# Side-chain replacements in a nanobody designed against a SnoaL-like protein

The target was a SnoaL-like domain protein from Jannaschia. Its site consisted mainly of β-strands, with an adjoining loop and a helical aspartate.

Target sequence: MTDTDTNTAAAALRAEVAAWMGALDGGDLEGVLACCHDDIVLANAGSPTDRGLGTMRECYAPRIADFDIRSGWDEETLVVHGGTGVVVGRYAVSMTPKDGGEIREIAGRVALTCVRGADGRWRMLADVDNT

Starting nanobody: QVQLVESGGGLVQPGGSLRLSCAASRSITFFNVMGWYRQAPGKERESVASHYVRDATKYADSVKGRFTISRDNAKNTVYLQMNSLKPEDTAVYYCTTRKILDEEPSWGQGTQVTVSS

Computed backbone of the complex, before any changes:
Amino acid sequence: MTDTDTNTAAAALRAEVAAWMGALDGGDLEGVLACCHDDIVLANAGSPTDRGLGTMRECYAPRIADFDIRSGWDEETLVVHGGTGVVVGRYAVSMTPKDGGEIREIAGRVALTCVRGADGRWRMLADVDNT
Amino acid sequence: QVQLVESGGGLVQPGGSLRLSCAASRSITFFNVMGWYRQAPGKERESVASHYVRDATKYADSVKGRFTISRDNAKNTVYLQMNSLKPEDTAVYYCTTRKILDEEPSWGQGTQVTVSS
């Protein structure tokens, strides 16, 4: 892979991560799911490892329904190797209850493993984080 | 260790306005939760306004609609615009910062706001 091909693939991967964050902030559950591979693995701090788009829907639907979500992202590293990409970054989320109440804070470091499909689109296959 | 310096306090009549500024000695980012607290004589320190990630904000009920917190990360500065001031807003106002999820904030030295005829 040439430096130009790698840069193009990296830019597309970076854009997909941004699209995921944007869908979350916009309360767009279907947009969140569209960024995910059907077999996505969730291994988030404090939670059991789980799999699949159904798990993603169960995880995010209540958050989107009950909270206004604002997220920030600071990319630390991005690696592309063929059809596989890894993005590591720090994130911060403020979740403001729609019915009033205390803002909830979430933050941590996440490693996202992404794969490029036959359609050329990157999709998240693993979302592993810690605090 | 970030240092915070408040300014803009003073004496103002009821119904008036003041804008408080808080300059930080280091860069502030979206990972910083910025806040304003106040303490009136004989009372406990109370949260007035907080500014979280991507302009998520929270206000004490007593100041909603009258006070606005904002920040300018390029200037390492957070502001509190105080409108329709009342005598009960009289207090020393403190700026704070902490990283998100941290419990130990850094505090400024405070600036006096007095609302009196």

All structures and binding effects were model predictions, and experiments might show otherwise. Each mutant was made from the best design so far, the baseline, and compared with it. Replaced residues belong to the binder, and numbering runs sequentially along each chain, without an antibody scheme.

## 1. Positions 100 and 101

The first mutant had glycine in place of Ile100 and tyrosine in place of Leu101, both in CDR3. Ile100 had rested against target Ala92 and Glu105, while Leu101 touched target Glu105 and Ala107 and hydrogen-bonded to the glutamate through its backbone.

Predicted affinity fell sharply. No reliable pose emerged, but glycine probably sacrificed packing and loosened the loop.

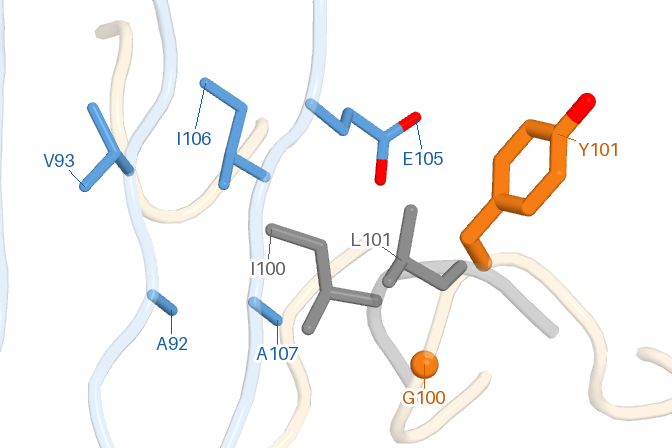
Gly100 and Tyr101 overlaid on the baseline pose, with old side chains gray, new ones orange, and target residues including Ala92, Glu105 and Ala107 blue. The close-ups each come from a single predicted structure, whose polar contacts are dashed; some don't hold up in repeat predictions, and the text doesn't count them.

## 2. Positions 31 and 55

Leucine was put in place of Phe31, and methionine in place of Asp55. The CDR1 phenylalanine had lain against target Asp74, Arg90, Tyr91 and Ala92, whereas the CDR2 aspartate only grazed target Arg70.

The mutant ranked worse and could not be placed with confidence. Leucine may have covered the strands less fully than a flat ring.

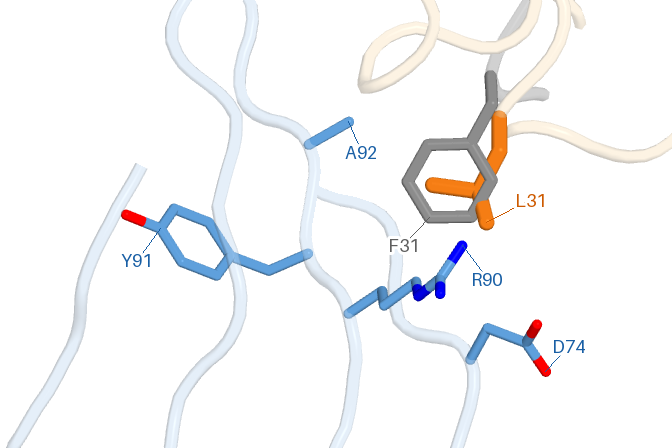
Leucine in place of Phe31, beside target Asp74, Arg90, Tyr91 and Ala92.

## 3. Positions 30, 52, 55 and 100

This mutant carried methionine in place of Phe30, lysine in place of Tyr52, tyrosine in place of Asp55 and valine in place of Ile100. On the target, Phe30 had covered Gly72, Trp73, Asp74 and Ala92, and Tyr52 had met Ile103 and Glu105. Asp55 lay near target Arg70, and Ile100 against Ala92 and Glu105.

It scored far below the baseline. Its pose was uncertain, though losing both aromatic rings plausibly cost packing surface.

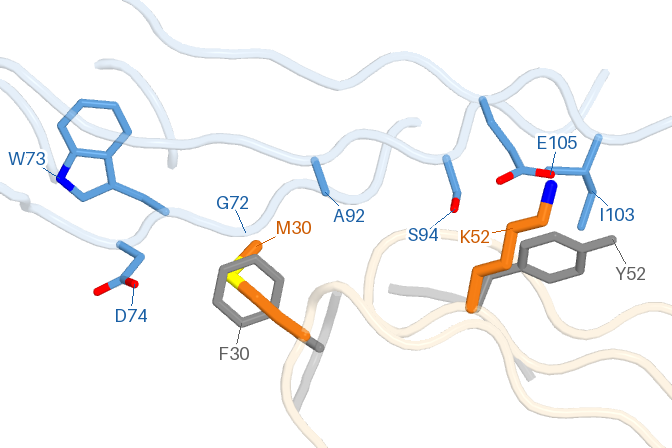
Met30 and Lys52 on the baseline pose, with target Trp73, Ala92, Ile103 and Glu105.

## 4. Positions 31, 53, 57 and 100

The replacements were tryptophan in place of Phe31, isoleucine in place of Val53, asparagine in place of Thr57 and phenylalanine in place of Ile100. Phe31, Val53 and Ile100 had all bordered target Ala92, while Thr57 brushed target Ile103.

Predicted binding was improved, and the mutant became the baseline. Trp31 hydrogen-bonded to target Asp74 and reached Ala107, Ile53 added target Arg70 and Val93, and Phe100 also met Val93. Asn57 remained marginal. Target Arg70 gained a salt bridge with binder Asp55 but lost its hydrogen bond to the backbone of binder Arg54. Larger side chains probably filled the space around the small alanine better, although no replacement could be credited alone.

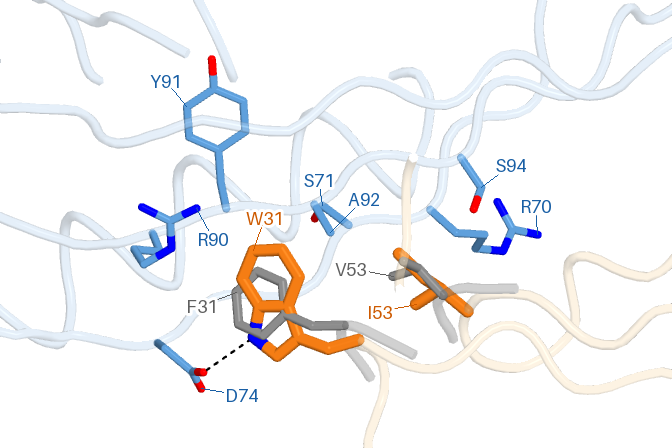
Isoleucine in place of Val53 and tryptophan in place of Phe31, with target Arg70, Asp74 and Ala92.

## 5. Positions 100 and 101

Tyrosine went in place of Phe100, which had contacted target Ala92, Val93 and Glu105, and asparagine in place of Leu101, which had adjoined target Glu105 and Ala107.

The pair was computed to be strongly unfavorable. No dependable pose was found, but both replacements added polar groups that may have been costly to bury.

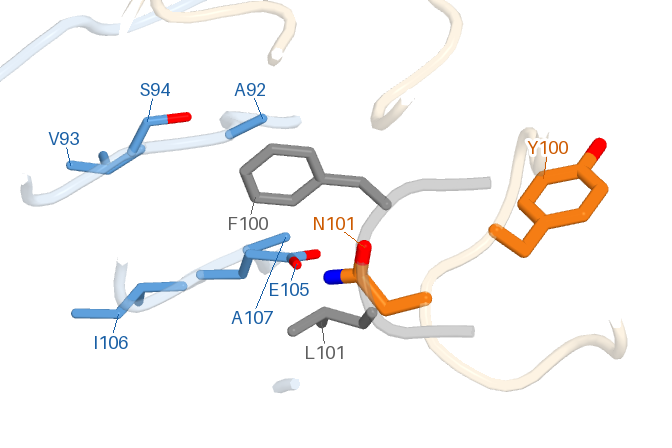
Tyr100 and Asn101 superimposed on the baseline pose, near target Ala92, Val93, Glu105 and Ala107.

## 6. Positions 53 and 57

CDR2 received asparagine in place of Ile53 and methionine in place of Asn57. Ile53 had touched target Arg70, Ser71, Ala92 and Val93, and Asn57 scarcely reached target Ile103.

Predicted binding was essentially unchanged, so the baseline was kept. Asn53 hydrogen-bonded to target Ser94 and the backbone of Arg70 and Ala92, while Met57 stayed peripheral. Binder Tyr52 and Arg54 gained packing against target Ser94 and Arg70, respectively, but Trp31 lost its hydrogen bond to target Asp74, and Ala56 its contact with Arg70. Gains and losses apparently cancelled.

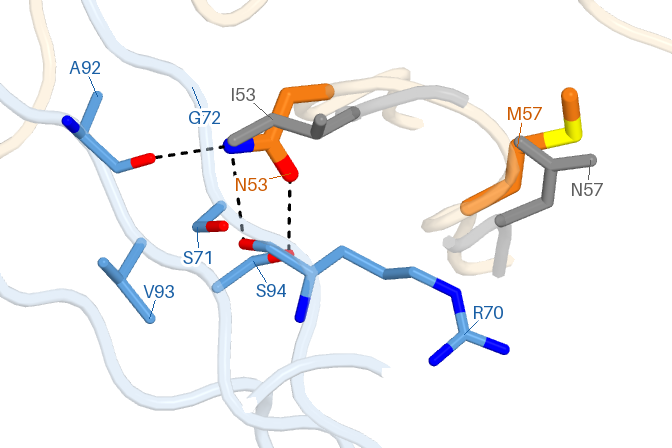
Asparagine in place of Ile53 and methionine in place of Asn57, with target Arg70, Ala92 and Ser94.

## 7. Positions 31 and 53

Two starting residues returned: phenylalanine in place of Trp31 and valine in place of Ile53. Trp31 had bonded to target Asp74, and Ile53 had spanned the strands bearing target Arg70 and Val93.

The mutant ranked far worse and lacked a trustworthy pose. Since binder Asn57 and Phe100 remained, the baseline seemed to depend on Trp31, Ile53 or both. Phenylalanine lacks the ring NH with which tryptophan can bond to a carboxylate.

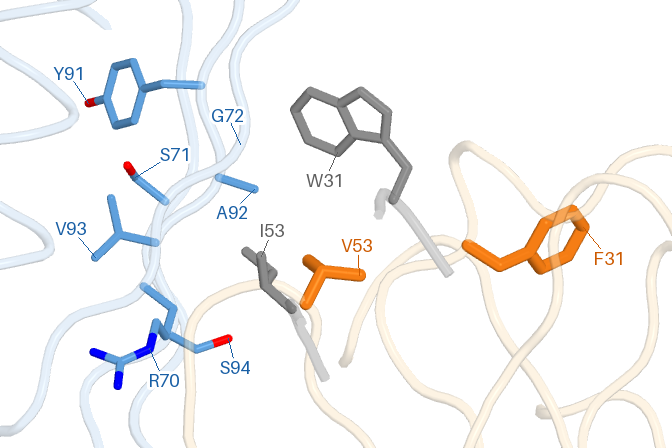
Phe31 and Val53 laid onto the baseline pose, with target Arg70, Tyr91, Ala92 and Val93.

## 8. Positions 31, 32, 54 and 100

This mutant combined phenylalanine in place of Trp31, aspartate in place of Asn32, asparagine in place of Arg54 and isoleucine in place of Phe100. Both aromatics had flanked target Ala92, and Asn32 had no lasting contact. Arg54 had formed a salt bridge with target Asp25 and bonded to the Ser71 backbone, close to the like-charged Arg70.

Predicted binding was greatly reduced, leaving the new contacts unknown. Smaller packing residues and loss of the salt bridge were both plausible causes.

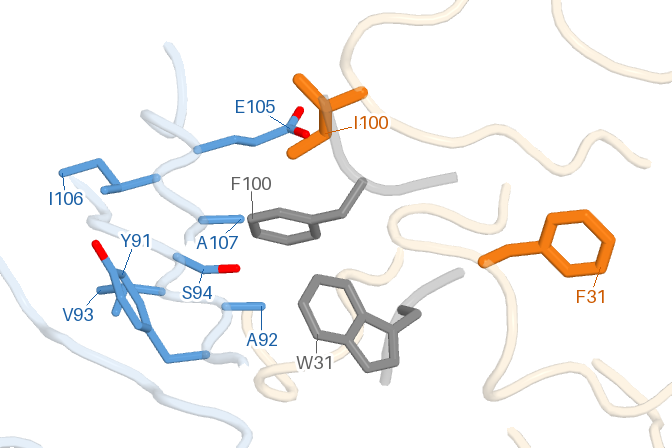
Phe31 and Ile100 on the baseline pose, beside target Tyr91, Ala92 and Glu105.

## 9. Positions 56, 98, 100 and 101

Valine was introduced in place of Ala56, tyrosine in place of Arg98, leucine in place of Phe100 and phenylalanine in place of Leu101. Ala56 had touched target Arg70. Arg98 had formed a salt bridge with target Glu105, against which Phe100 and Leu101 also lay.

A large fall in predicted affinity followed, with no settled pose. Removing the glutamate's charge partner while reshaping its neighbors may have unseated CDR3.

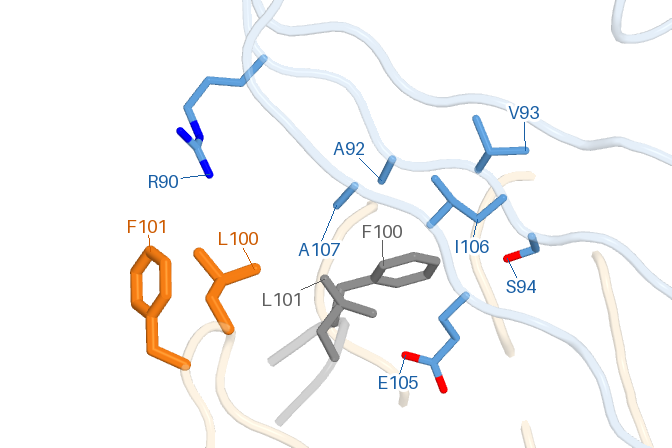
Leu100 and Phe101 overlaid on the baseline pose, with target Arg90, Ala92, Glu105 and Ala107.

## 10. Positions 52 and 101

Phenylalanine stood in place of both Tyr52 and Leu101. The tyrosine had leaned on target Ile103 and Glu105, and the leucine on target Glu105 and Ala107.

The mutant scored far below the baseline, and no reliable contacts were available to explain why. The tyrosine hydroxyl may have mattered, or a rigid ring may have fitted poorly at position 101.

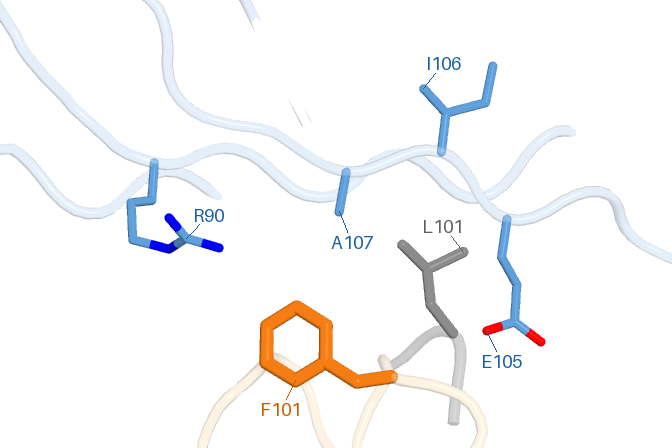
Phe101 on the baseline pose, near target Arg90, Glu105, Ile106 and Ala107.

## 11. Positions 53 and 55

Here arginine was put in place of Ile53 and valine in place of Asp55. Both old residues had engaged target Arg70, the first by packing and the second through a salt bridge.

These replacements were computed to be highly unfavorable. The pose was unresolved, but adding a positive charge and removing a negative one beside Arg70 probably caused repulsion.

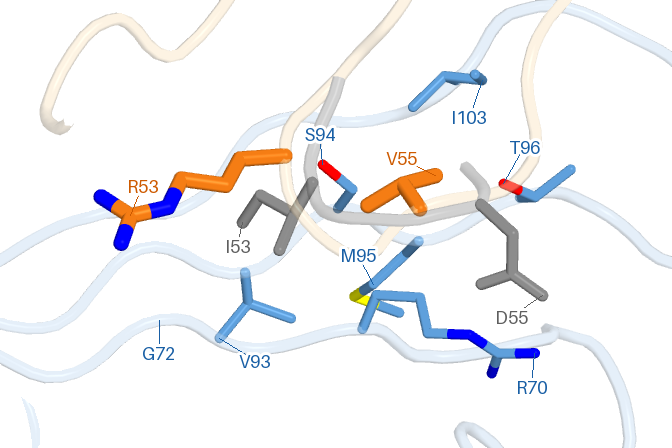
Arg53 and Val55 superimposed on the baseline pose, with target Arg70, Val93 and Ser94.

## 12. Positions 33, 53, 54 and 100

The mutant had lysine in place of Val33, tyrosine in place of Ile53, lysine in place of Arg54 and aspartate in place of Phe100. Val33 had skimmed target Glu105, Arg54 had paired with target Asp25, and Ile53 and Phe100 had shared target Ala92 and Val93.

It ranked far worse, without a credible pose. Asp100 would have set a negative charge beside target Glu105, and Tyr53 may have been too bulky.

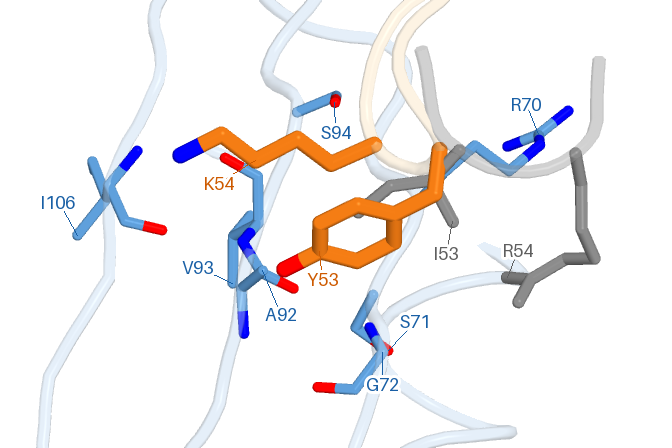
Tyr53 and Lys54 laid onto the baseline pose, beside target Arg70, Ser71 and Ala92.

## 13. Positions 58 and 105

Asparagine went in place of Lys58, and glutamate in place of the binder's Pro105. Lys58, initially paired with target Glu102, had bonded to the backbone of target Gly101 in this baseline. The CDR3 proline had no persistent partner.

Predicted affinity rose, and both replacements were carried forward. Asn58 settled against target Ile103, while the new glutamate made no steady contact. A shorter side chain may have suited this target loop, but the contacts did not clearly explain the gain.

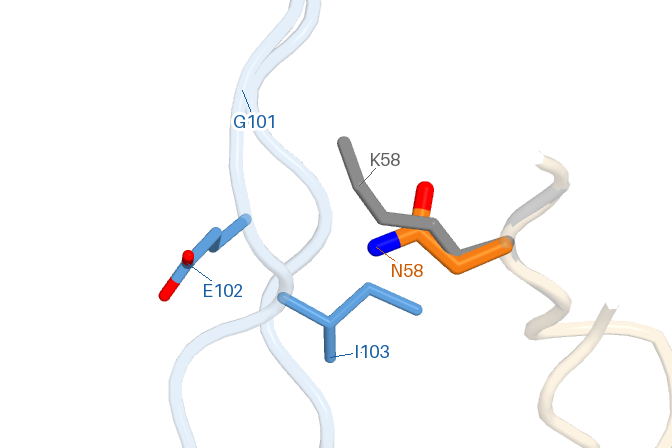
Asparagine in place of Lys58, with target Gly101, Glu102 and Ile103.

## 14. Positions 32 and 54

Aspartate was tried in place of Asn32, with lysine in place of Arg54. Asn32 had no regular target contact, whereas Arg54 had bonded to target Asp25 and Ser71 near the positive Arg70.

The mutant scored above the baseline and succeeded it. Lys54 kept the salt bridge and the hydrogen bond to the Ser71 backbone, and now packed against Arg70, perhaps with less repulsion. Asp32 found no steady partner, though an indirect contribution remained possible. Each replacement had appeared in a much poorer mutant (8 and 12), suggesting that the accompanying changes caused those losses.

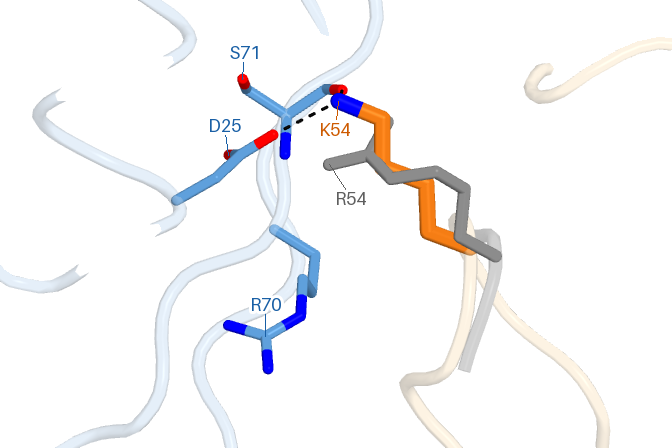
Lysine in place of Arg54, with target Asp25, Arg70 and Ser71.

## 15. Positions 52 and 101

This mutant carried arginine in place of Tyr52 and threonine in place of Leu101. Both old residues had contacted target Glu105, the tyrosine also reaching target Ile103 and the leucine Ala107.

Predicted binding was much reduced, and the baseline stood. No convincing pose was obtained, but lost hydrophobic packing may have outweighed any attraction between arginine and the glutamate.

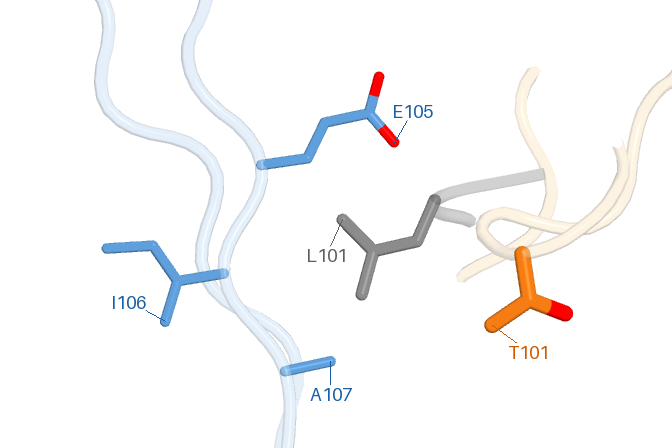
Thr101 on the baseline pose, beside target Glu105, Ile106 and Ala107.

## What the predictions favored

The best design was mutant 14, which ranked far better than the start and had a confidently predicted interface. It had accumulated Trp31, Asp32, Ile53, Lys54, Asn57, Asn58, Phe100 and Glu105.

Final nanobody: QVQLVESGGGLVQPGGSLRLSCAASRSITFWDVMGWYRQAPGKERESVASHYIKDANNYADSVKGRFTISRDNAKNTVYLQMNSLKPEDTAVYYCTTRKFLDEEESWGQGTQVTVSS

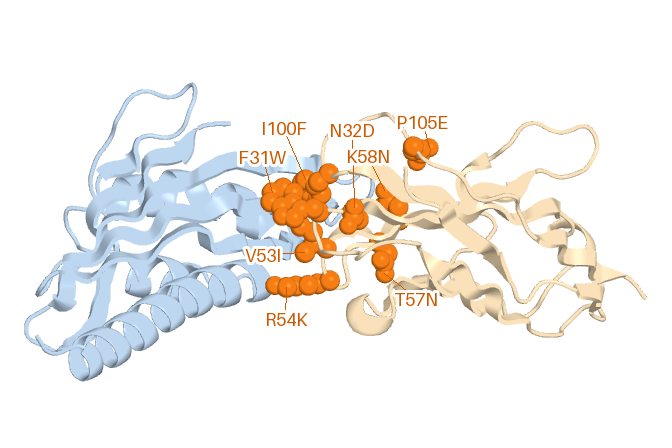
The final complex, with the target pale blue, the binder pale orange and side chains differing from the start as orange spheres.

The predictions favored large hydrophobic side chains around target Ala92: aromatic rings at binder positions 30, 31 and 100, with Trp31 also bonding to target Asp74, and isoleucine at 53, where a hydrogen-bonding asparagine was tolerated too. Binder Tyr52 and Leu101 extended the packing across target Ile103, Glu105 and Ala107. Every mutant altering either ranked far worse, although neither was changed alone.

Around this core, the models favored complementary charges: Lys54 for target Asp25, Asp55 for target Arg70 and Arg98 for target Glu105. They argued against shrinking the core residues, placing polar groups at positions 100 and 101, putting arginine or tyrosine at 53, and removing these salt bridges. Because every mutant combined replacements, the preferences at individual positions remained inferences.